The target is a GNAT superfamily N-acetyltransferase from Streptosporangiaceae.

Target sequence: MTPTEPASPPQSVPPAGEEPRPAPEVRPASIRDAALLARLNDFVHSVHARNRPDVFRSGAAHAELVPIFETHLAREDVRAFVAHLAGRPVGYALAVIADRPGDALVRPRTFVILEHLAVDPRAARTGVATALVEAVRTAGGREGCSSLLTDVWDFNADARAFYEAAGFTPMRHILERSI

Starting antibody Fv, with each chain numbered sequentially: VH: DVQLQESGPSLVKPSQTLSLTCSVTGDSISSGSWSWIRKFPGNRLEYMGYVRDEENIFYNPSLKSRISITRDTSKNQYYLDLNSVTTEDTATYYCANLLRGYWGQGTLVTVSA VL: DIVLTQSPATLSVTPGNSVSLSCRASQSVDKYLHWYQQKSHESPRLLIKAATTLQSGIPSRFSGSGSGTDFTLSINSVETEDFGMYFCQQSLGELKTFGGGTKLEIK

Predicted complex (target, then binder):
Amino acid sequence: MTPTEPASPPQSVPPAGEEPRPAPEVRPASIRDAALLARLNDFVHSVHARNRPDVFRSGAAHAELVPIFETHLAREDVRAFVAHLAGRPVGYALAVIADRPGDALVRPRTFVILEHLAVDPRAARTGVATALVEAVRTAGGREGCSSLLTDVWDFNADARAFYEAAGFTPMRHILERSI
Amino acid sequence: DVQLQESGPSLVKPSQTLSLTCSVTGDSISSGSWSWIRKFPGNRLEYMGYVRDEENIFYNPSLKSRISITRDTSKNQYYLDLNSVTTEDTATYYCANLLRGYWGQGTLVTVSA
Amino acid sequence: DIVLTQSPATLSVTPGNSVSLSCRASQSVDKYLHWYQQKSHESPRLLIKAATTLQSGIPSRFSGSGSGTDFTLSINSVETEDFGMYFCQQSLGELKTFGGGTKLEIK
């Protein structure tokens, strides 16, 4: 008759010598997170700058990056998330909701573009990147998006492997040739 | 179809609080950015602020001490409270989701003794 | 605040002719500039998003151009249903701002 709280099962004790792994905690970012996102950005930007220094600058001052992230986070079409492990911020995702009206040749689409995904390498293989991508996918679904898109640079084999394992498939290729 | 509908008093006395409700059908307010905008006599539009969630709210600095925007996701409604109104707050008030281009029909609120 | 200045304030046109409406921002808003139409006794109607993107259901005679600080809404072959107010709006920051509007009226 009267509903009761479900009983919580006892927590299992991990094997000797191991601590239970903290689960990633993901929350929406706000403009107040701009400085944090600017710091976390280096985990992905440094990979790009090392591999394509002809395209990506290195050594941008933190003070230069914060206003850029503030501008991104102020936009209504941006969805951003921060991930923590045991209270420590370890990664973020930044995505954009895109609405293409279509034309005589192309069907209309609404999709979410994952533009930034950065995770502390020390938190690799802890499920953080997966949790961030899932938060982006869920946010896109709530906005009526039919798909989640991302660009990955060809040199980034680790990112390509991650996205393949996360269920992404190639959509199109951008090819480059010297003139 | 998504519809936004403003409701509340059409006449408010100076020094009182103007309280409006936006009722949303056809979409959930649990995500996205939900705004209030007003249009003064003479066609000047003023952005008042938005609510995205309880930790992500923006108020126009010109209104900061007087404005509150809140939501109730269980009713799919969000609200405007504007304190200490004067005749200069007479305007047509709109609720809107600017990203999606959704606007309510607008409600004229007159502040008069 | 980012100030948007629209010109002209009033534009008189004979149906069938083409017009251009100007919106100038006090600082760069990149492409985060949007155009609305508002007819008498109606709510604003979004025409163009992000400077150039024509919205679903909007006639192809409407187009937008520009980036940074200078933006234009063009209407080819104005029809009688096009008369009314036109506003630009920027969304670069948290504080959105609107232009003062251009009234498009029959000549």
């Amino acid at each position: 008759m009267t509903p009761t709280e479900p009983a919580s099962p006892p927590q299992s004790v991990p094997p000797a010598g191991e601590e239970p792994r903290p689960a990633p905690e993901v929350r929406p970012a706000s403009i107040r997170d701009a400085a944090l996102l600017a710091r976390l950005n280096d985990f992905v930007h440094s990979v790009h700058a090392r591999n394509r220094p002809d395209v990506f600058r290195s050594g941008a001052a933190h003070a230069e990056l914060v206003p850029i992230f503030e501008t991104h986070l102020a936009r209504e079409d941006v969805r951003a998330f921060v991930a923590h492990l045991a209270g420590r911020p370890v990664g973020y995702a930044l995505a954009v909701i895109a609405d293409r009206p279509g034309d005589a040749l192309v069907r209309p689409r609404t999709f979410v573009i994952l533009e930034h995904l950065a995770v502390d390498p020390r938190a690799a293989r802890t499920g953080v990147a997966t949790a961030l991508v899932e938060a982006v996918r869920t946010a896109g679904g709530r906005e009526g998006c039919s798909s989640l898109l991302t660009d990955v640079w060809d040199f980034n084999a680790d990112a390509r492997a991650f996205y393949e394992a996360a269920g992404f498939t190639p959509m199109r290729h951008i090819l480059e040739r010297s003139i | 179809d998504v519809q936004l509908q403003e409701s509340g008093p059409s006449l408010v006395k100076p020094s009182q609080t103007l309280s409006l409700t936006c009722s949303v059908t056809g979409d959930s307010i649990s995500s996205g950015s939900w705004s209030w905008i007003r249009k003064f006599p003479g066609n000047r539009l003023e952005y008042m602020g938005y609510v995205r969630d309880e930790e992500n709210i923006f108020y126009n600095p010109s209104l900061k001490s007087r404005i509150s925007i809140t939501r109730d996701t269980s009713k799919n409604q969000y609200y405007l409270d504007l304190n200490s109104v004067t005749t200069e707050d007479t305007a047509t008030y709109y609720c809107a989701n600017l990203l999606r281009g959704y606007w309510g029909q607008g409600t004229l609120v007159t502040v008069s003794a | 605040d980012i100030v948007l200045t629209q010109s002209p304030a009033t534009l008189s046109v004979t149906p069938g002719n083409s017009v251009s409406l100007s919106c100038r921002a006090s600082q760069s808003v990149d492409k985060y500039l949007h155009w609305y139409q508002q007819k008498s006794h109606e709510s604003p109607r979004l025409l163009i998003k992000a400077a150039t993107t024509l919205q679903s259901g909007i006639p192809s005679r409407f187009s937008g151009s520009g980036s940074g600080t200078d933006f234009t809404l063009s209407i080819n072959s104005v029809e009688t249903e096009d008369f009314g107010m036109y506003f630009c709006q920027q969304s670069l920051g948290e504080l959105k701002t609107f232009g003062g509007g251009t009234k498009l009226e029959i000549k």

All structures and effects here are computed: a prediction decides each outcome, and nothing is measured in an assay.

What happens when heavy R52L, in CDR-H2, is paired with light S56W, in CDR-L2? The pair is predicted to be very harmful. Heavy R52 starts out hydrogen bonding to the backbone of target A74 and R75, while light S56 has no steady contact, and the variant cannot be placed on the target with confidence. Leucine's side chain cannot make those bonds, which makes it the likelier culprit, but the trial does not separate it from the tryptophan.

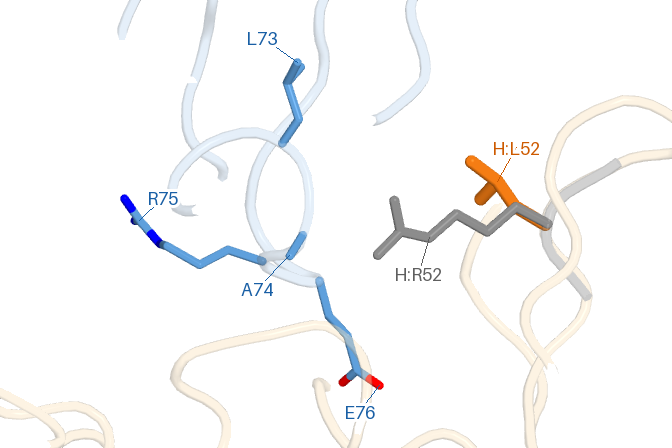
Heavy R52L overlaid on the starting pose near target A74, R75 and E76, with the old side chain gray, the new one orange and target residues blue. These views use one predicted model apiece and draw its polar contacts as dashes; the description keeps to bonds found in a majority of the models.

How does light E94P fare in CDR-L3? The calculation strongly disfavors it. The glutamate rests against target I31 and A74, and with proline no reliable binding mode emerges. Proline restricts the backbone and removes its NH, so it may distort the loop that presents this residue.

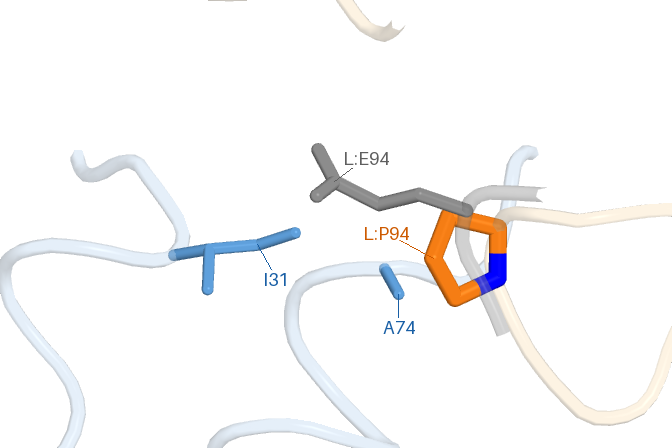
Light E94P beside target I31 and A74.

What does light Y32G do in CDR-L1? It is expected to reduce affinity sharply. The tyrosine both lies against target R75 and hydrogen bonds to it, and the glycine variant has no convincing docked structure. An aromatic ring offers a broad face to an arginine, and taking it away probably leaves R75 unsupported.

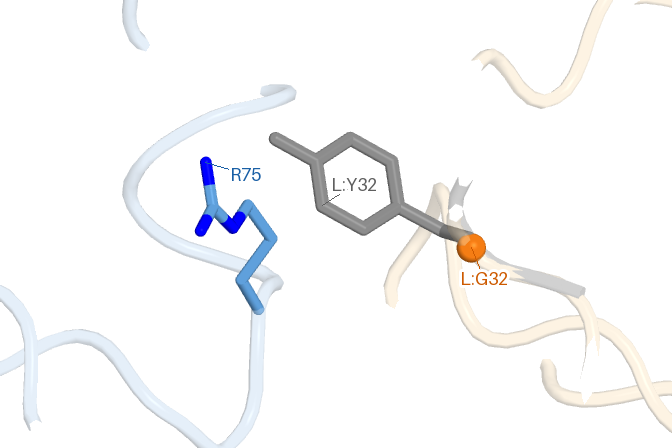
Light Y32G with target R75.

What about light S56I, back in CDR-L2? This mutation is predicted to be harmless, with no real gain. The serine has no consistent partner, and isoleucine only grazes target P101 and P108, apparently burying too little surface to matter. The starting design remains the running best.

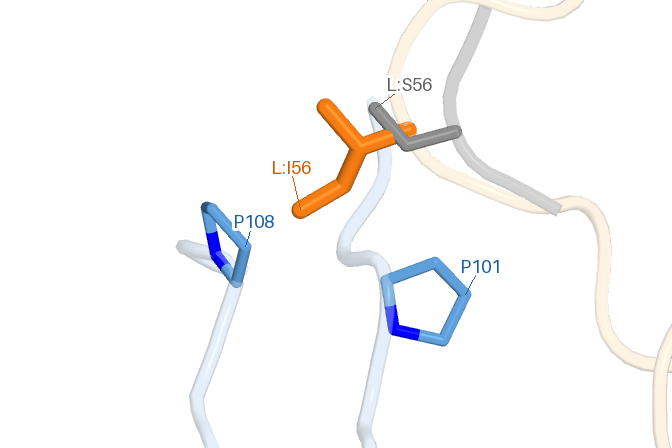
Light S56I near target P101 and P108.

Where does heavy S33R, in CDR-H1, lead? It is far inferior by the score. The small serine sits against target E76, and with arginine the complex becomes uncertain. A positive charge looks like a natural match for glutamate, but there may be no room for such a long side chain here.

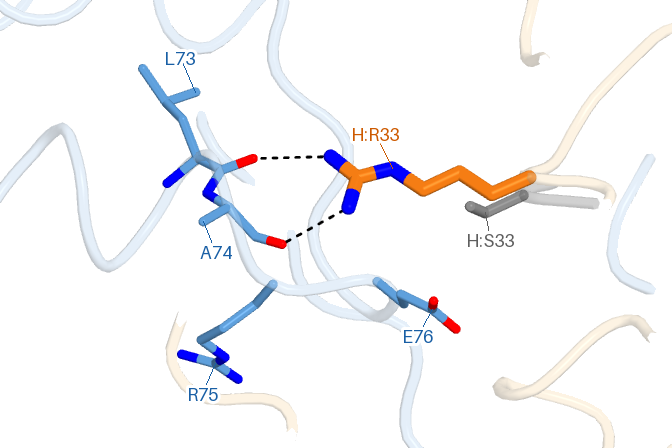
Heavy S33R next to target L73, A74, R75 and E76.

Does light K96R, in CDR-L3, make a difference? The calculation favors it, and it becomes the running best. Like the lysine, the arginine hydrogen bonds to the backbone of target A74 and leans on target E76.

The differences lie elsewhere. Heavy R52 trades its backbone bond at target A74 for one at V78, coming close to the like-charged target R79. Heavy L99 reaches target I97, and light L92 leaves target T71. Arginine's broad, flat tip may seat the antibody a little differently, though the contacts at light 96 do not themselves explain the gain.

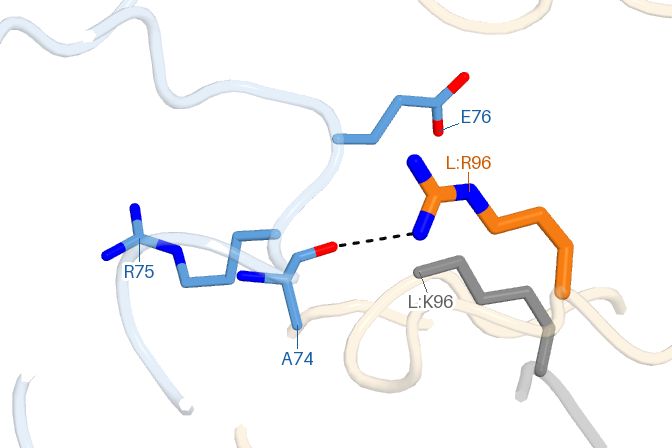
Light K96R with target A74, R75 and E76.

How do light Y32H + R96Q work together? They are expected to reduce affinity greatly. The tyrosine held target R75 and the arginine engaged target A74 and E76, whereas the variant has no dependable pose. Histidine has a smaller ring, and glutamine is shorter than arginine and uncharged. Both changes fall on the same target stretch, and this trial cannot divide the blame.

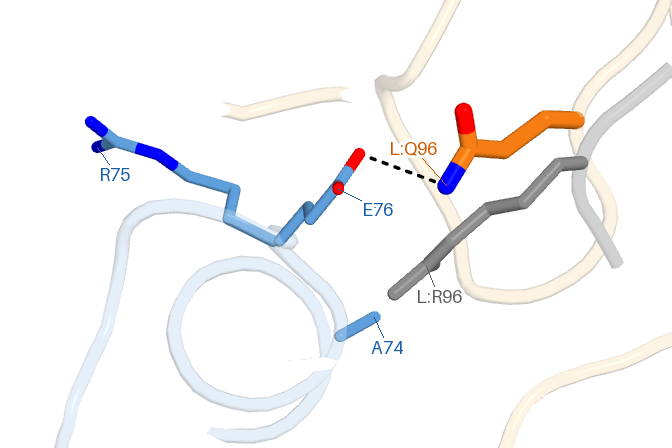
Light R96Q with target A74, R75 and E76.

What comes of heavy E55I in CDR-H2? It is predicted to be helpful and is carried forward. The glutamate's contact was a hydrogen bond from its backbone to target R32. Isoleucine keeps that bond and adds packing against target A29 and S30, so the gain plausibly comes from a nonpolar side chain covering this loop. Meanwhile, heavy R52 gives up its bond to target V78 and settles against R79, and light L92 meets target R75.

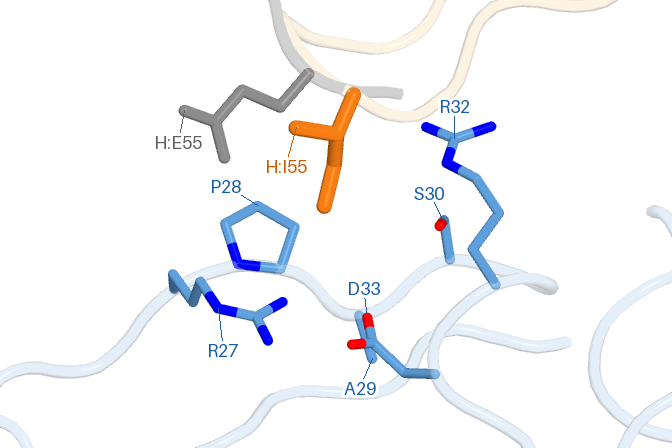
Heavy E55I among target P28, A29, S30 and R32.

What is the effect of heavy D53Y + light G93W, in CDR-H2 and CDR-L3? The combination is heavily disfavored by the calculation. Heavy D53 was nestled against target P28 and light G93 just brushed target A74, but with both rings installed the antibody finds no well-defined position. Crowding at either site is plausible, as is the loss of glycine's flexibility.

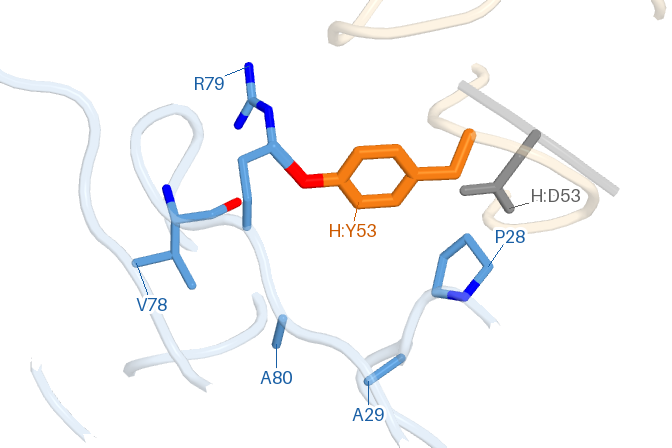
Heavy D53Y near target P28, A29, V78 and R79.

And heavy S31G + G101A, in CDR-H1 and CDR-H3? This pair is superior by the score and joins the running best. Heavy S31 lay against target R142, while the glycine only skims R142 and E143. Heavy 101 has no steady target contact as either residue, and heavy I55 extends its packing to target P28. The contacts offer no clear explanation. A subtle change in loop shape is possible, but neither mutation can be credited alone.

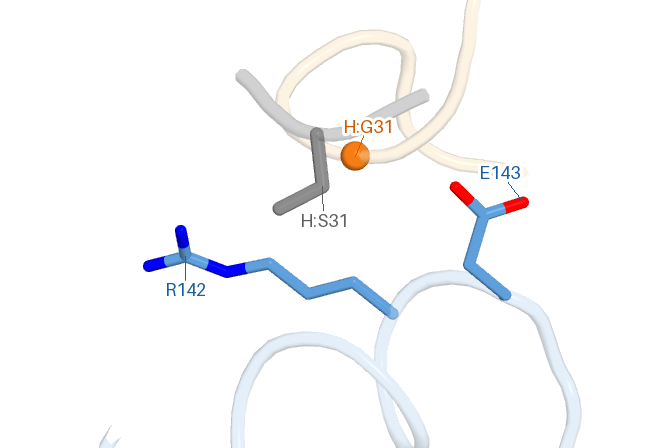
Heavy S31G beside target R142 and E143.

What follows from heavy D27T + I55Y, in CDR-H1 and CDR-H2? Together they are expected to enhance affinity, and both are kept. Heavy D27 had only a glancing contact with target R142, and threonine has no steady one. At heavy 55, the packing moves from target P28, A29 and S30 to R27 and P28, while the backbone bond to target R32 persists. Heavy G32 loses its backbone hydrogen bond to target E143.

A tyrosine ring suits the flat surfaces of proline and arginine, which could account for the gain, although the threonine may also contribute.

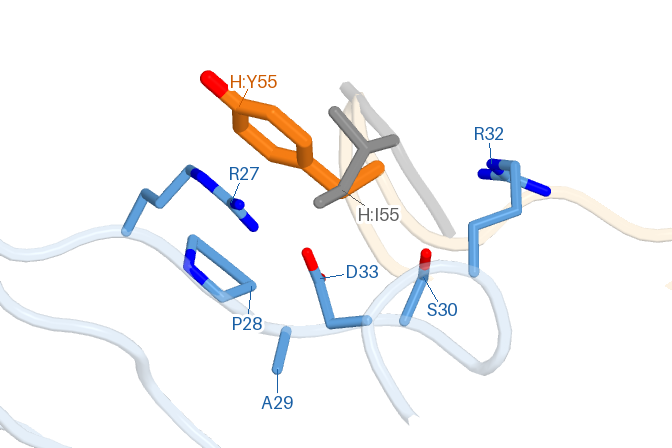
Heavy I55Y among target R27, P28, A29, S30 and R32.

How does CDR-L3 respond to light E94Q + R96Q? The pair is predicted to be neutral, and the running best stands. Light Q94 touches target I31 as well as A74, where the glutamate was by now touching only A74. Light Q96 hydrogen bonds to target E76 in place of the arginine's bond to the A74 backbone. Heavy L99 loses its backbone bond to E76, and light L92 slips off target R75.

A positive charge at light 96 is therefore dispensable in this setting. That casts suspicion on Y32H in the earlier pairing with R96Q, though the background differs and E94Q may compensate here.

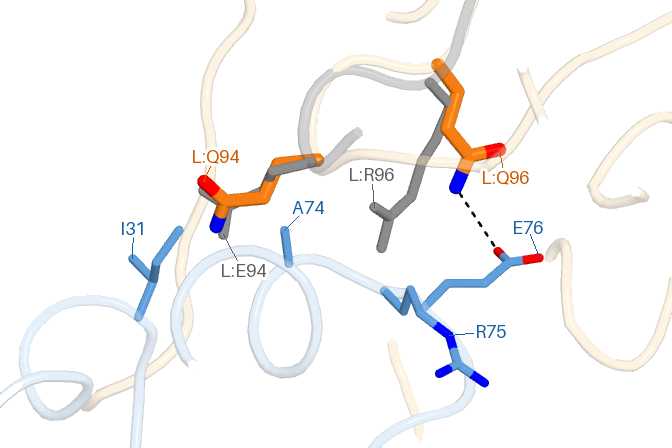
Light E94Q + R96Q with target I31, A74, R75 and E76.

What do heavy L99S + light R96T do to the two CDR3 loops? The prediction is that they are severely harmful. Heavy L99 covered target E76, D77 and I97 and bonded to E76 through its backbone, while light R96 engaged target A74 and E76. Neither replacement keeps a steady contact. Heavy R100 also comes away from target E143, light S91 from E76 and light L92 from R75. Shortening both side chains probably hollows out the center of the interface, with the share of each unknown.

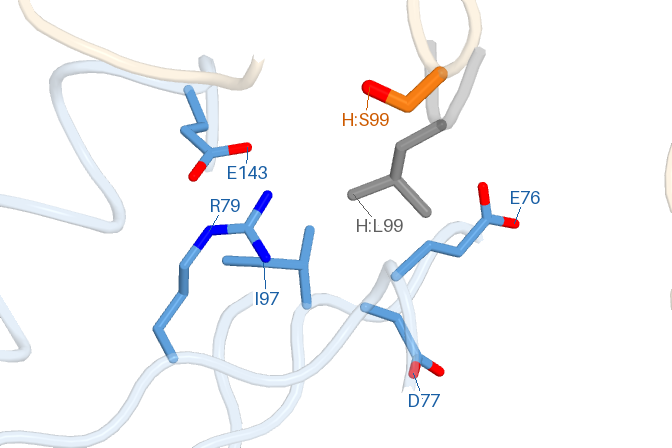
Heavy L99S near target E76, D77 and I97.

What is the result of light Y32W + S91G, in CDR-L1 and CDR-L3? The calculation neither favors nor disfavors them, so they are not kept. Tryptophan still lies against target R75, without tyrosine's hydrogen bond. Light S91 had rested on target E76 and shared a backbone-to-backbone bond with it, whereas glycine makes only faint contact with target A74 through E76. Light R96 gains a salt bridge to E76, while heavy R100 and light L92 lose their packing on target E143 and R75, respectively.

Gains and losses may cancel. Set beside the glycine and histidine variants, this suggests that a large ring at light 32 matters more than its hydroxyl.

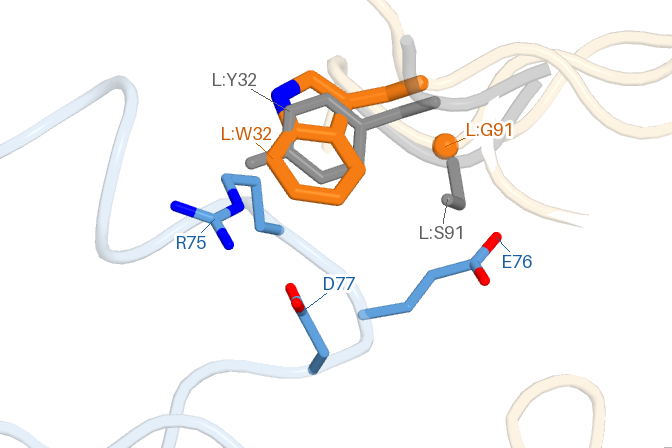
Light Y32W + S91G with target R75, E76 and D77.

How does heavy S33G play out in CDR-H1? It is about level by the score and is not carried forward. In this background the serine only grazes target R79, and glycine does the same, while light L92 loses its contact with target R75. Together with the arginine result, this suggests that small size matters more here than serine's hydroxyl.

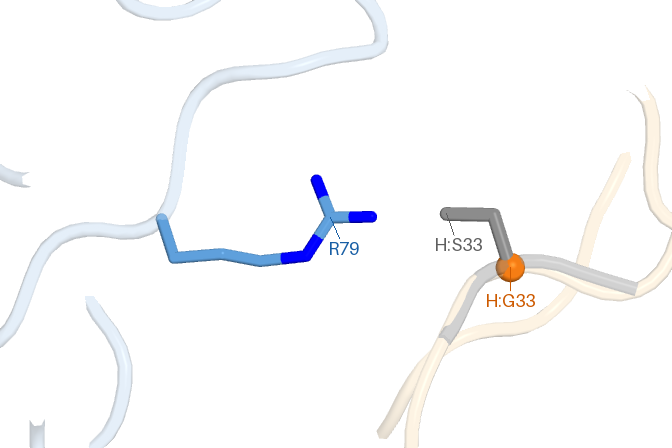
Heavy S33G near target R79.

The best design overall carries heavy D27T + S31G + E55Y + G101A and light K96R. It is far superior to the start by the score, and its interface is predicted with confidence.

Final design: VH: DVQLQESGPSLVKPSQTLSLTCSVTGTSISGGSWSWIRKFPGNRLEYMGYVRDEYNIFYNPSLKSRISITRDTSKNQYYLDLNSVTTEDTATYYCANLLRAYWGQGTLVTVSA VL: DIVLTQSPATLSVTPGNSVSLSCRASQSVDKYLHWYQQKSHESPRLLIKAATTLQSGIPSRFSGSGSGTDFTLSINSVETEDFGMYFCQQSLGELRTFGGGTKLEIK

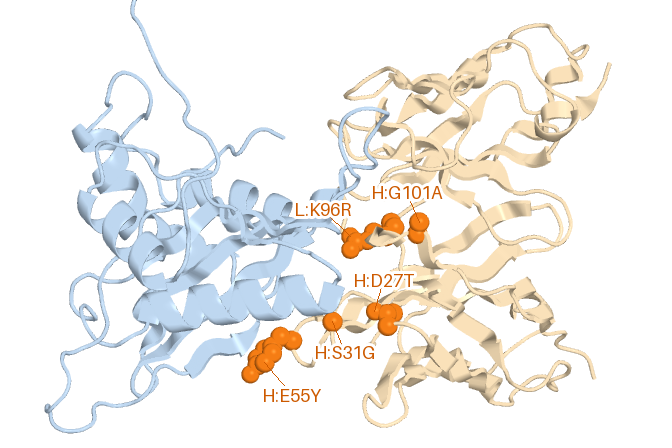
The whole final complex, with the target pale blue, the binder pale orange and the side chains that differ from the start as orange spheres.

For this target, the predictions favor a close fit around its A74 to D77 stretch. That means a large aromatic at light 32 against target R75, leucine at heavy 99 across target E76, D77 and I97, and a long polar side chain at light 96. Arginine is preferred to lysine there, and glutamine is tolerated alongside light E94Q.

Around target R27 to S30, the predictions favor a bulky hydrophobic or aromatic residue at heavy 55, with its backbone bond to target R32 intact. Heavy D53 and N56 help cover that patch, heavy R52 lies against target R79, and heavy R100 holds target E143.

The predictions argue against glycine at light 32, proline at light 94 and arginine at heavy 33, which seems best kept small. Heavy R52L + light S56W, light Y32H + R96Q, heavy D53Y + light G93W and heavy L99S + light R96T are also strongly disfavored, though that evidence applies to each pair as a whole.